The target is the antibiotic biosynthesis monooxygenase from Actinomycetes.

Target sequence: MASVVKINVLTVPAEMRDDLERRFAGRAGTVETADGFEWFELLRPVEGTDRYLVYTRWRSEEDFQRWSGQGHGQGQAEVWTFDVVQSAGPAAS

Starting nanobody, numbered sequentially along the chain: EVQLVESGGGVVQPGGSLRLSCAASGFYWETPYTYWYRQAAGIERELIASIEDHVPAKYVDSVKGRFTISRDNSENTMYLQMNSLRAEDTGLYYCTALVFENKRYEVFDLNIYWGQGTLVTVSS

Co-folded model of the target and the binder:
């Protein structure tokens, strides 16, 4: 029922930032085609943290699990999970 | 589990050569960006070379023309050939990789892995 947000949290050495961002720019046609996928953003830290956030939103936990097939990278990945309890878009002009 | 293991370090005279290896297990090299770093005593780690499948290898100026990074995907092994070694090349050499897990270009399984390092000493 409620959408689920999954965020991979990454501390990235400064020398790897361009490589990471180029990699995500070149990944078109991957997660966006999965059933139940809703949104993706790669967030570069500016203030408040030094960590990148790989944000995805899914129609349900089941849809995420079907796409992922199983758990994440072996004990190295930091993944945050949220239920979406409220959301809003911009008001119509 | 993903592991990177460096080997090939040792003691060598100035002008000598060494070949470092970085053996990888627990993942595939399909899409990794891979790097060599070094760390001299009392100094922060320094990126010295990097390689990916479809672009030329990159080097910092202090090692250009002397060091060559290469990768053997069939052996899951990356190499650093070091020639014309100098005293300032002394340090602990690390391999590292920026890896998406090999399943589905997963945005969730992007990780950075580090080896434990192999020591290179250049002394007369």

All structures and outcomes here are computed predictions, and real binding may differ.

## Design 1: F100→L

F100→L in CDR3 leaves predicted binding about the same. The phenylalanine lies against target R23 and F24, whereas leucine reaches only R23, and binder V107 also loses F24. Those losses seem tolerable here, and the starting design remains the running best.

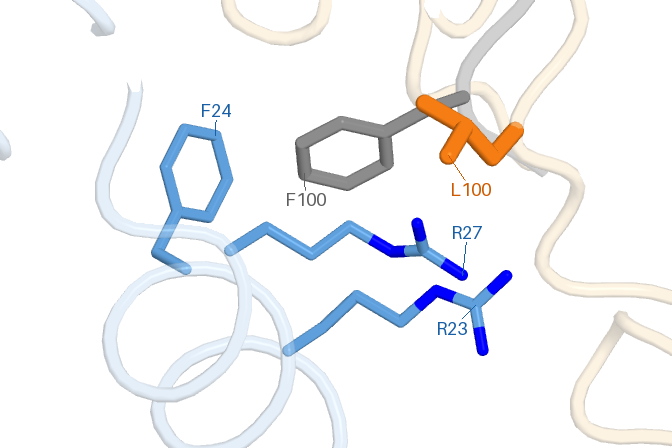
F100→L beside target R23, F24 and R27, with the old side chain gray, the new one orange and target residues blue. Only one of the repeated predictions is pictured each time, with dashes for its possible hydrogen bonds; some don't hold up in repeat predictions, and the text doesn't count them.

## Design 2: K103→N + I112→F

With K103→N + I112→F, the nanobody is predicted to bind far worse. In CDR3, K103 has no steady partner, while I112 rests on target V12. The variant cannot be placed reliably on the target, so contacts cannot explain the drop or assign it to either mutation.

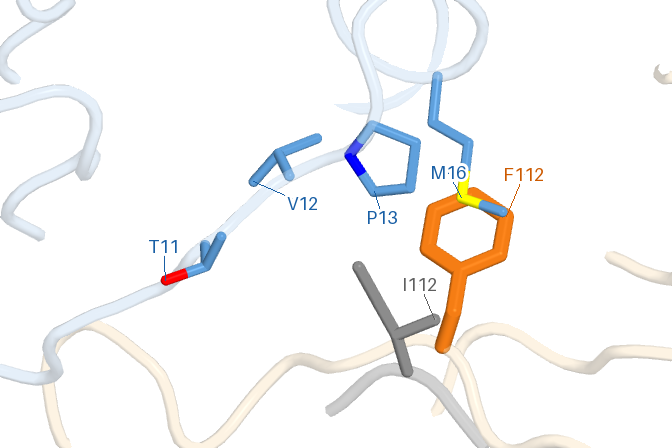
I112→F, overlaid on the earlier pose, near target T11, V12, P13 and M16.

## Design 3: Y33→V + E106→G

Y33→V + E106→G is predicted to bind better and becomes the running best. In CDR1, Y33 lies across target D19, R22 and R23 and hydrogen bonds to R22; valine only grazes them. In CDR3, E106 leans on target W67, while glycine just brushes W67 and R27.

Since contacts thin out, they do not explain the gain. Less crowding or a more flexible loop might, but neither mutation can be credited alone.

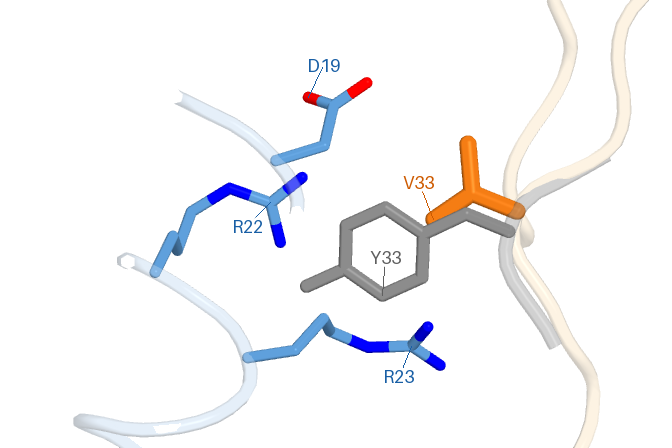
Y33→V facing target D19, R22 and R23.

## Design 4: R104→Q + I112→V

Predicted binding is essentially unchanged by R104→Q + I112→V, and neither is kept. Glutamine gives up only a glancing contact with target R27. Valine retains both of isoleucine's partners, target V12 and M16, suggesting that a slightly smaller branched hydrophobe is enough there.

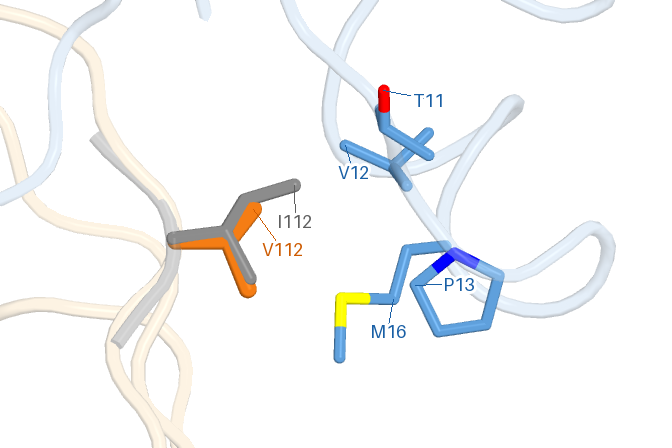
I112→V beside target T11, V12, P13 and M16.

## Design 5: R104→G + Y105→P

R104→G + Y105→P gives better predicted binding, and both join the running best. Where arginine only skims target R27, glycine forms a backbone hydrogen bond to it. Binder position 105 trades target T30 for W67.

Glycine allows unusual backbone angles and proline restricts them, so together they may favor a turn that fits this surface. Removing a positive charge near target R27 seems insufficient by itself, since design 4 does that too.

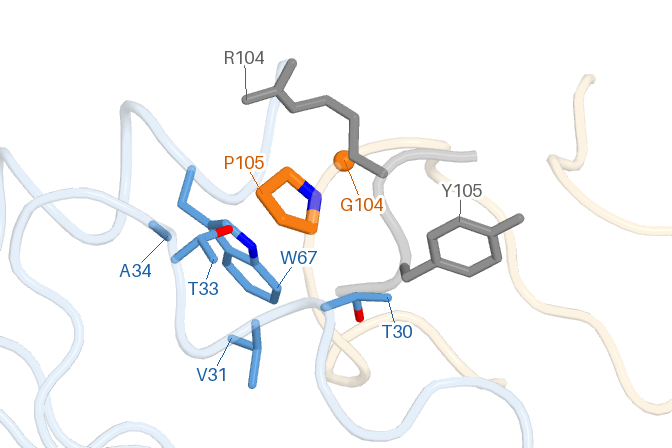
R104→G + Y105→P near target T30, V31, T33, A34 and W67, with the old binder overlaid on the new pose.

## Design 6: P32→E + I112→T

The pair P32→E + I112→T is predicted to bind worse than the running best. In CDR1, E32 gains a salt bridge to target R23, but binder E30 loses its bridges to target R23 and R27. Threonine at 112 keeps target V12 and loses M16. Either competition between the glutamates or a polar group on a hydrophobic patch could be responsible.

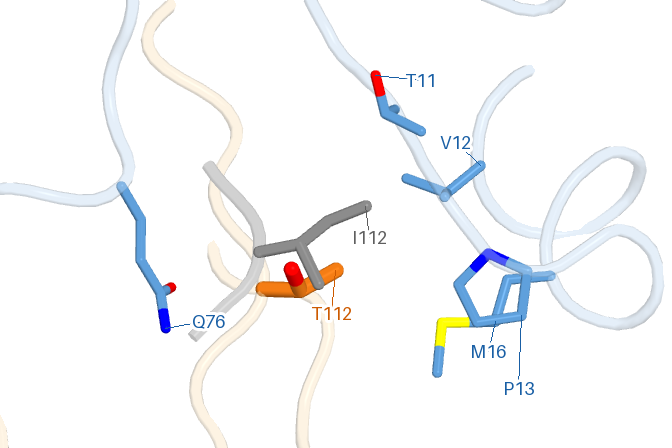
I112→T among target T11, V12, P13, M16 and Q76.

## Design 7: Y113→E

Y113→E, at the end of CDR3, makes predicted binding worse. Tyrosine rests against target Q76, while glutamate finds no lasting partner. The pose also shifts, and binder V107 leaves target F24 and F40, so the ring may help position the loop as a whole.

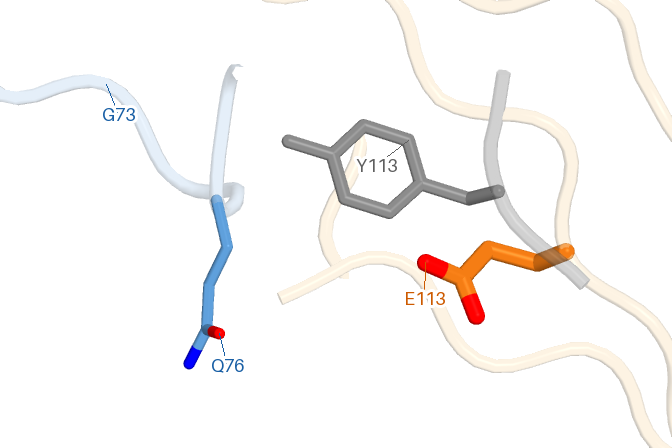
Y113→E near target G73 and Q76.

## Design 8: E52→Y

With E52→Y in CDR2, the design is predicted to bind worse. Glutamate forms salt bridges with R22 and R23 on a target helix, and tyrosine replaces them with a hydrogen bond to R22. The charge pairing apparently outweighs any repulsion from nearby target D19.

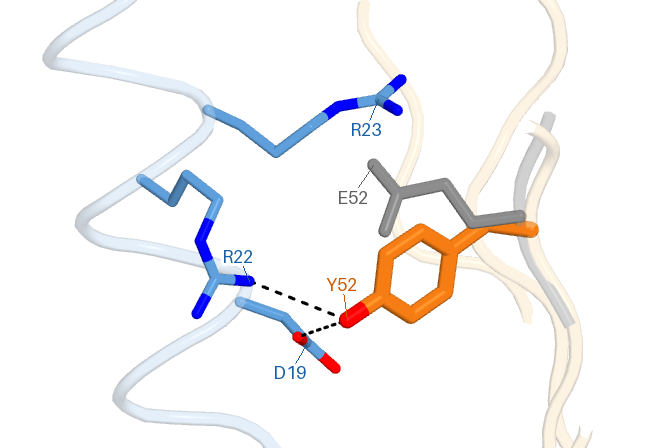
E52→Y facing target D19, R22 and R23.

## Design 9: E52→T + P105→V

E52→T + P105→V is also predicted to bind worse. Threonine loses the bridges to target R22 and R23, and valine only skims target W67, against which proline sits snugly. Lost charge pairing and a looser CDR3 turn are both plausible causes, and this design cannot separate them.

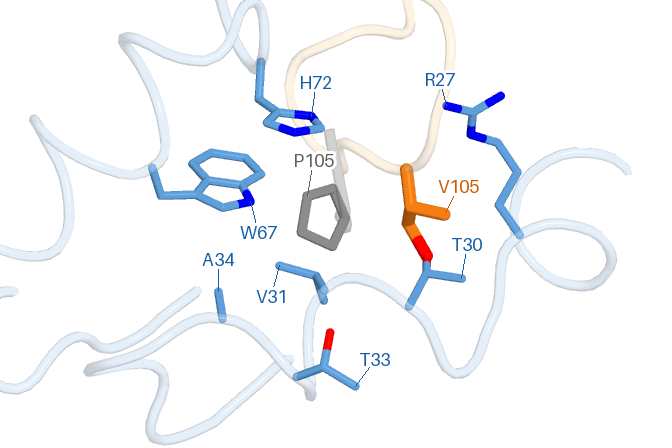
P105→V near target R27, T30, V31, A34 and W67.

## Design 10: L110→V

Predicted binding is better with L110→V, which is carried into the running best. This CDR3 residue keeps its backbone hydrogen bond to target N8 and its contact with F24, but exchanges the helix residue L20 for the strand residue L10. Binder N111 also settles against target A77. Valine favors an extended backbone, which may suit a segment lying alongside a target strand.

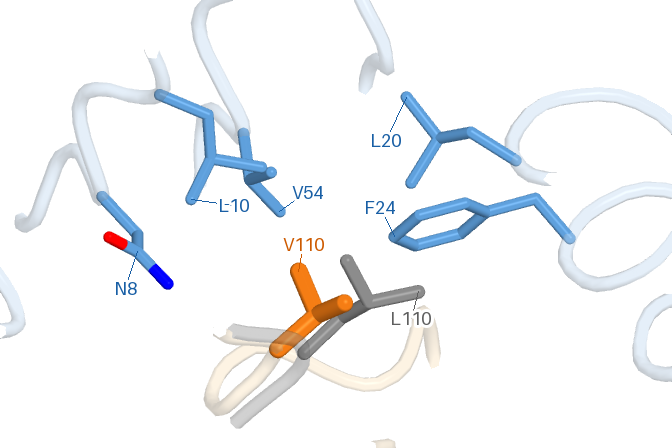
L110→V among target N8, L10, L20, F24 and V54.

## Design 11: F108→N

F108→N is predicted to bind about as well as the running best and is not adopted. Phenylalanine nestles among target K6, I7, N8, F64, W67 and V79, whereas asparagine just hydrogen bonds to the backbone of G73. Rearrangement of CDR3 may compensate, as binder P105 picks up target F24 and F40 and binder V107 reaches target F64.

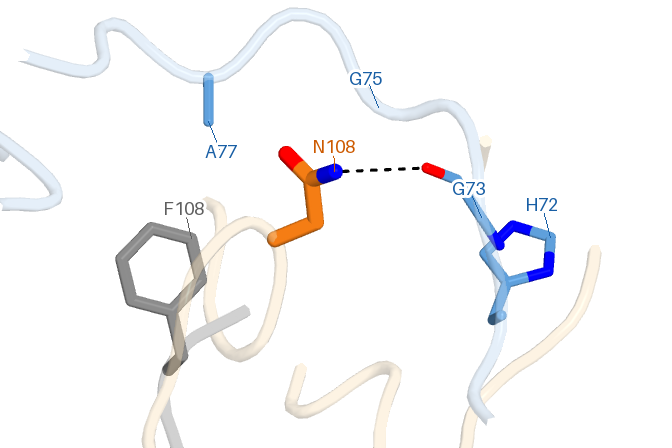
F108→N near target H72, G73, G75 and A77, with the old binder overlaid on the new pose.

## Design 12: N102→Q + D109→V

N102→Q + D109→V makes little difference to predicted binding, so the running best stands. Glutamine loses asparagine's backbone hydrogen bond to target R27 and its contact with W67, while position 109 stays peripheral. New contacts, from binder F108 to target R27 and binder I112 to target L10, may offset the losses.

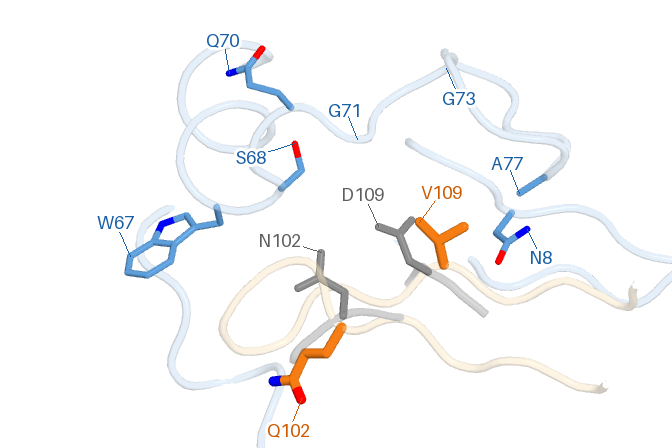
N102→Q + D109→V near target N8, W67, G73 and A77.

## Design 13: E52→T

On its own, E52→T is predicted to bind worse. The salt bridges to target R22 and R23 disappear, and binder K58 ends up near the like charge of target R22. With tyrosine also faring worse here, the likely requirement is negative charge.

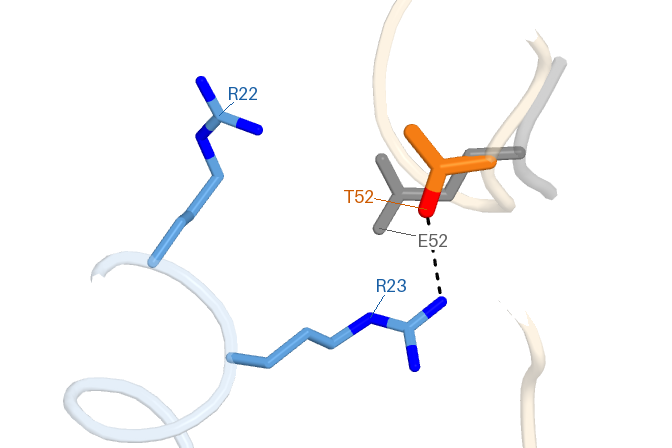
E52→T facing target R22 and R23.

## Design 14: F100→Q

F100→Q worsens predicted binding. In the running best, the ring spans target R23, F24 and R27; glutamine keeps only R27, and binder E30 loses its bridges to both arginines. A broad nonpolar face probably suits target F24 and the arginines' hydrocarbon stems better than an amide does.

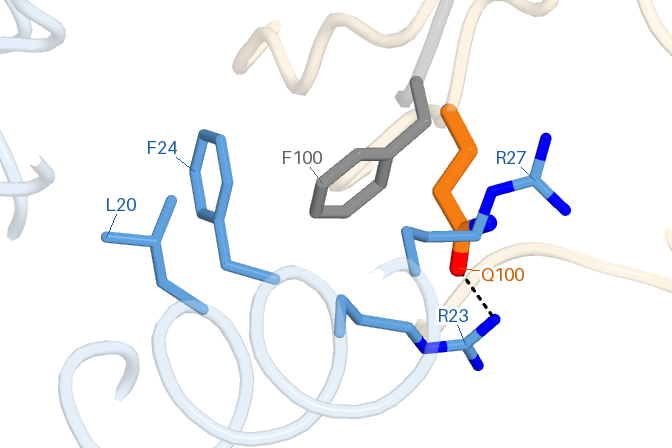
F100→Q beside target L20, R23, F24 and R27.

## Design 15: T31→D + F100→L

The design carrying T31→D + F100→L is predicted to bind worse. In CDR1, aspartate keeps the backbone hydrogen bond to target R23 and adds a salt bridge, but binder E30 loses its own bridges, as in design 6. Leucine again misses target F24. F100→L is neutral in design 1, but CDR3 has since changed, so the blame cannot go to T31→D alone.

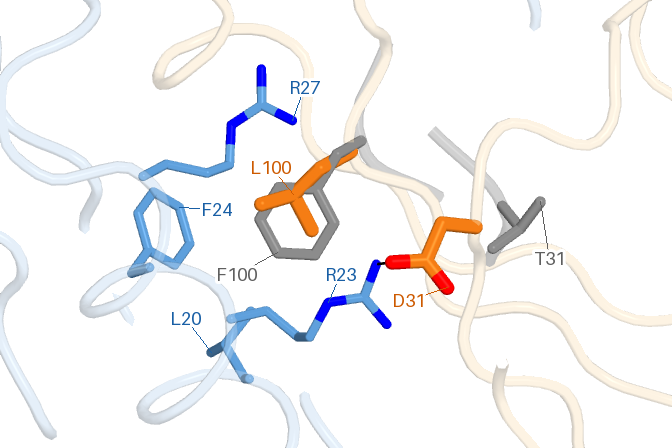
T31→D + F100→L beside target L20, R23, F24 and R27.

## Design 16: F108→Y + D109→V

Predicted binding holds level with F108→Y + D109→V, and the pair is not kept. Tyrosine leaves phenylalanine's site for target F24, V31 and F40, while valine only brushes target N8 and A77. As in design 11, the loop seems to have another, comparable way to sit.

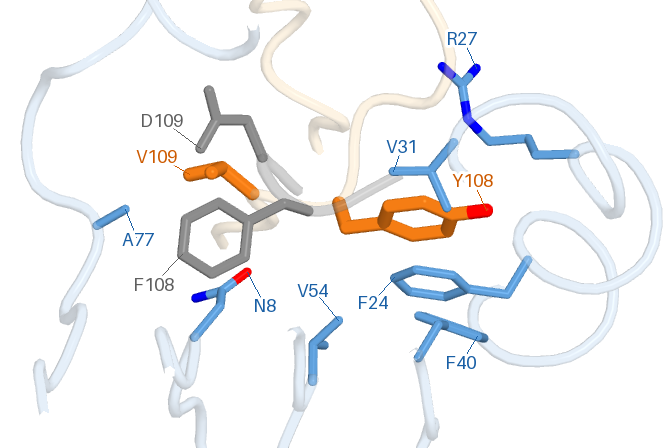
F108→Y + D109→V among target N8, F24, R27, V31, F40, V54 and A77.

## Design 17: I112→F

I112→F alone is predicted to bind worse. Phenylalanine keeps target V12 and M16 and even adds P13, so the contacts do not account for the result. The ring may be too bulky for a spot that accepts isoleucine or valine, which could also contribute to the drop in design 2.

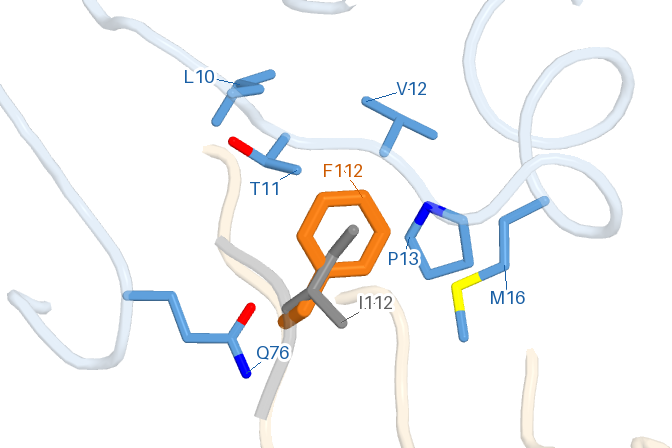
I112→F near target L10, V12, P13 and M16.

## Design 18: E101→N

E101→N brings no real change in predicted binding, leaving the running best in place. Glutamate only grazes target G71 and H72, and asparagine has no steady contact, so this CDR3 charge appears to contribute little.

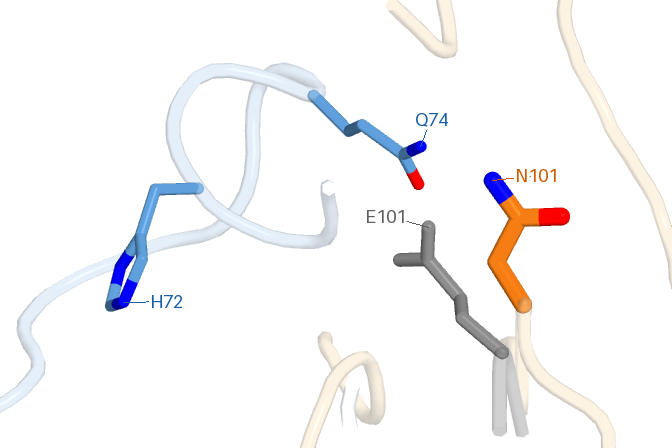
E101→N near target H72 and Q74.

## Design 19: P32→A + Y113→N

P32→A + Y113→N is predicted to bind far worse. Locally, little changes: alanine skims target R23 as proline does, and asparagine loses faint contacts with target G75 and Q76. However, binder E30 loses its salt bridges and binder V107 leaves target R27. The original residues may support loop shape, though their separate roles cannot be resolved here.

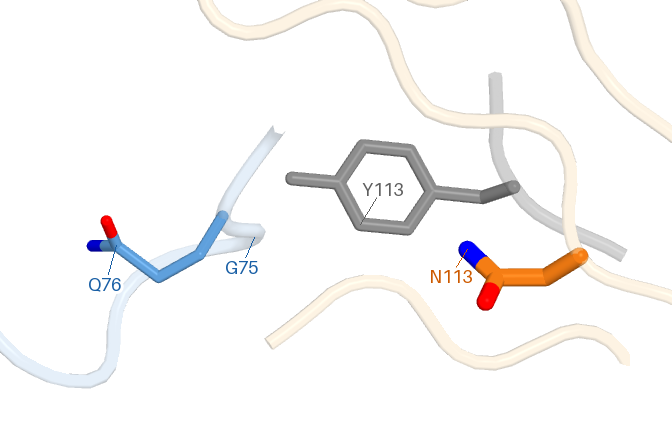
Y113→N near target G75 and Q76.

## The overall best

Design 10 is the best overall and is predicted to bind far better than the start, with moderate confidence in its modelled interface. It carries Y33→V + R104→G + Y105→P + E106→G + L110→V.

Final sequence: EVQLVESGGGVVQPGGSLRLSCAASGFYWETPVTYWYRQAAGIERELIASIEDHVPAKYVDSVKGRFTISRDNSENTMYLQMNSLRAEDTGLYYCTALVFENKGPGVFDVNIYWGQGTLVTVSS

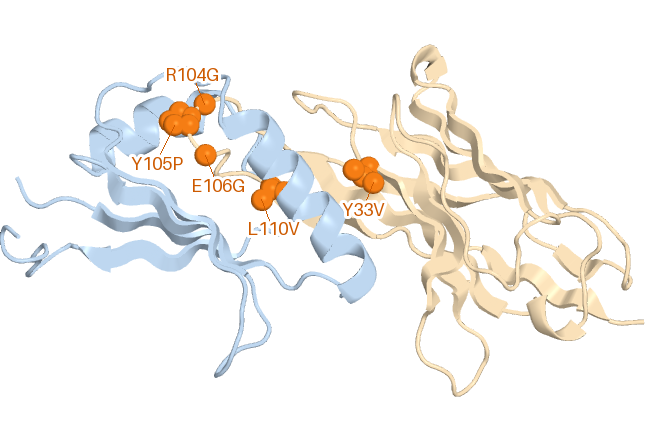
The final complex, with the target pale blue, the binder pale orange and side chains that differ from the start as orange spheres.

## What this target wants

The predictions favor well-placed acids opposite the target's arginines: binder E52 against R22 and R23, and binder E30 against R23 and R27. Nearby, binder Y35 and Y37 hydrogen bond to target D19 and E15, respectively, though neither is varied.

In CDR3, they favor phenylalanine at 100 over target R23, F24 and R27, valine at 110 beside target N8, L10 and F24, and isoleucine or valine at 112 on target V12 and M16. Glycines at 104 and 106 around proline at 105 also appear helpful, although each arrives as part of a pair. Binder F108 is extensively packed yet replaceable, while Y113 is worth keeping despite its slight contact.

The predictions argue against removing the charge at 52, putting polar residues at 100 or 113, or placing an aromatic ring at 112. Extra acids at 31 or 32 also deserve caution, since in both paired designs the new salt bridge comes with the loss of those made by binder E30.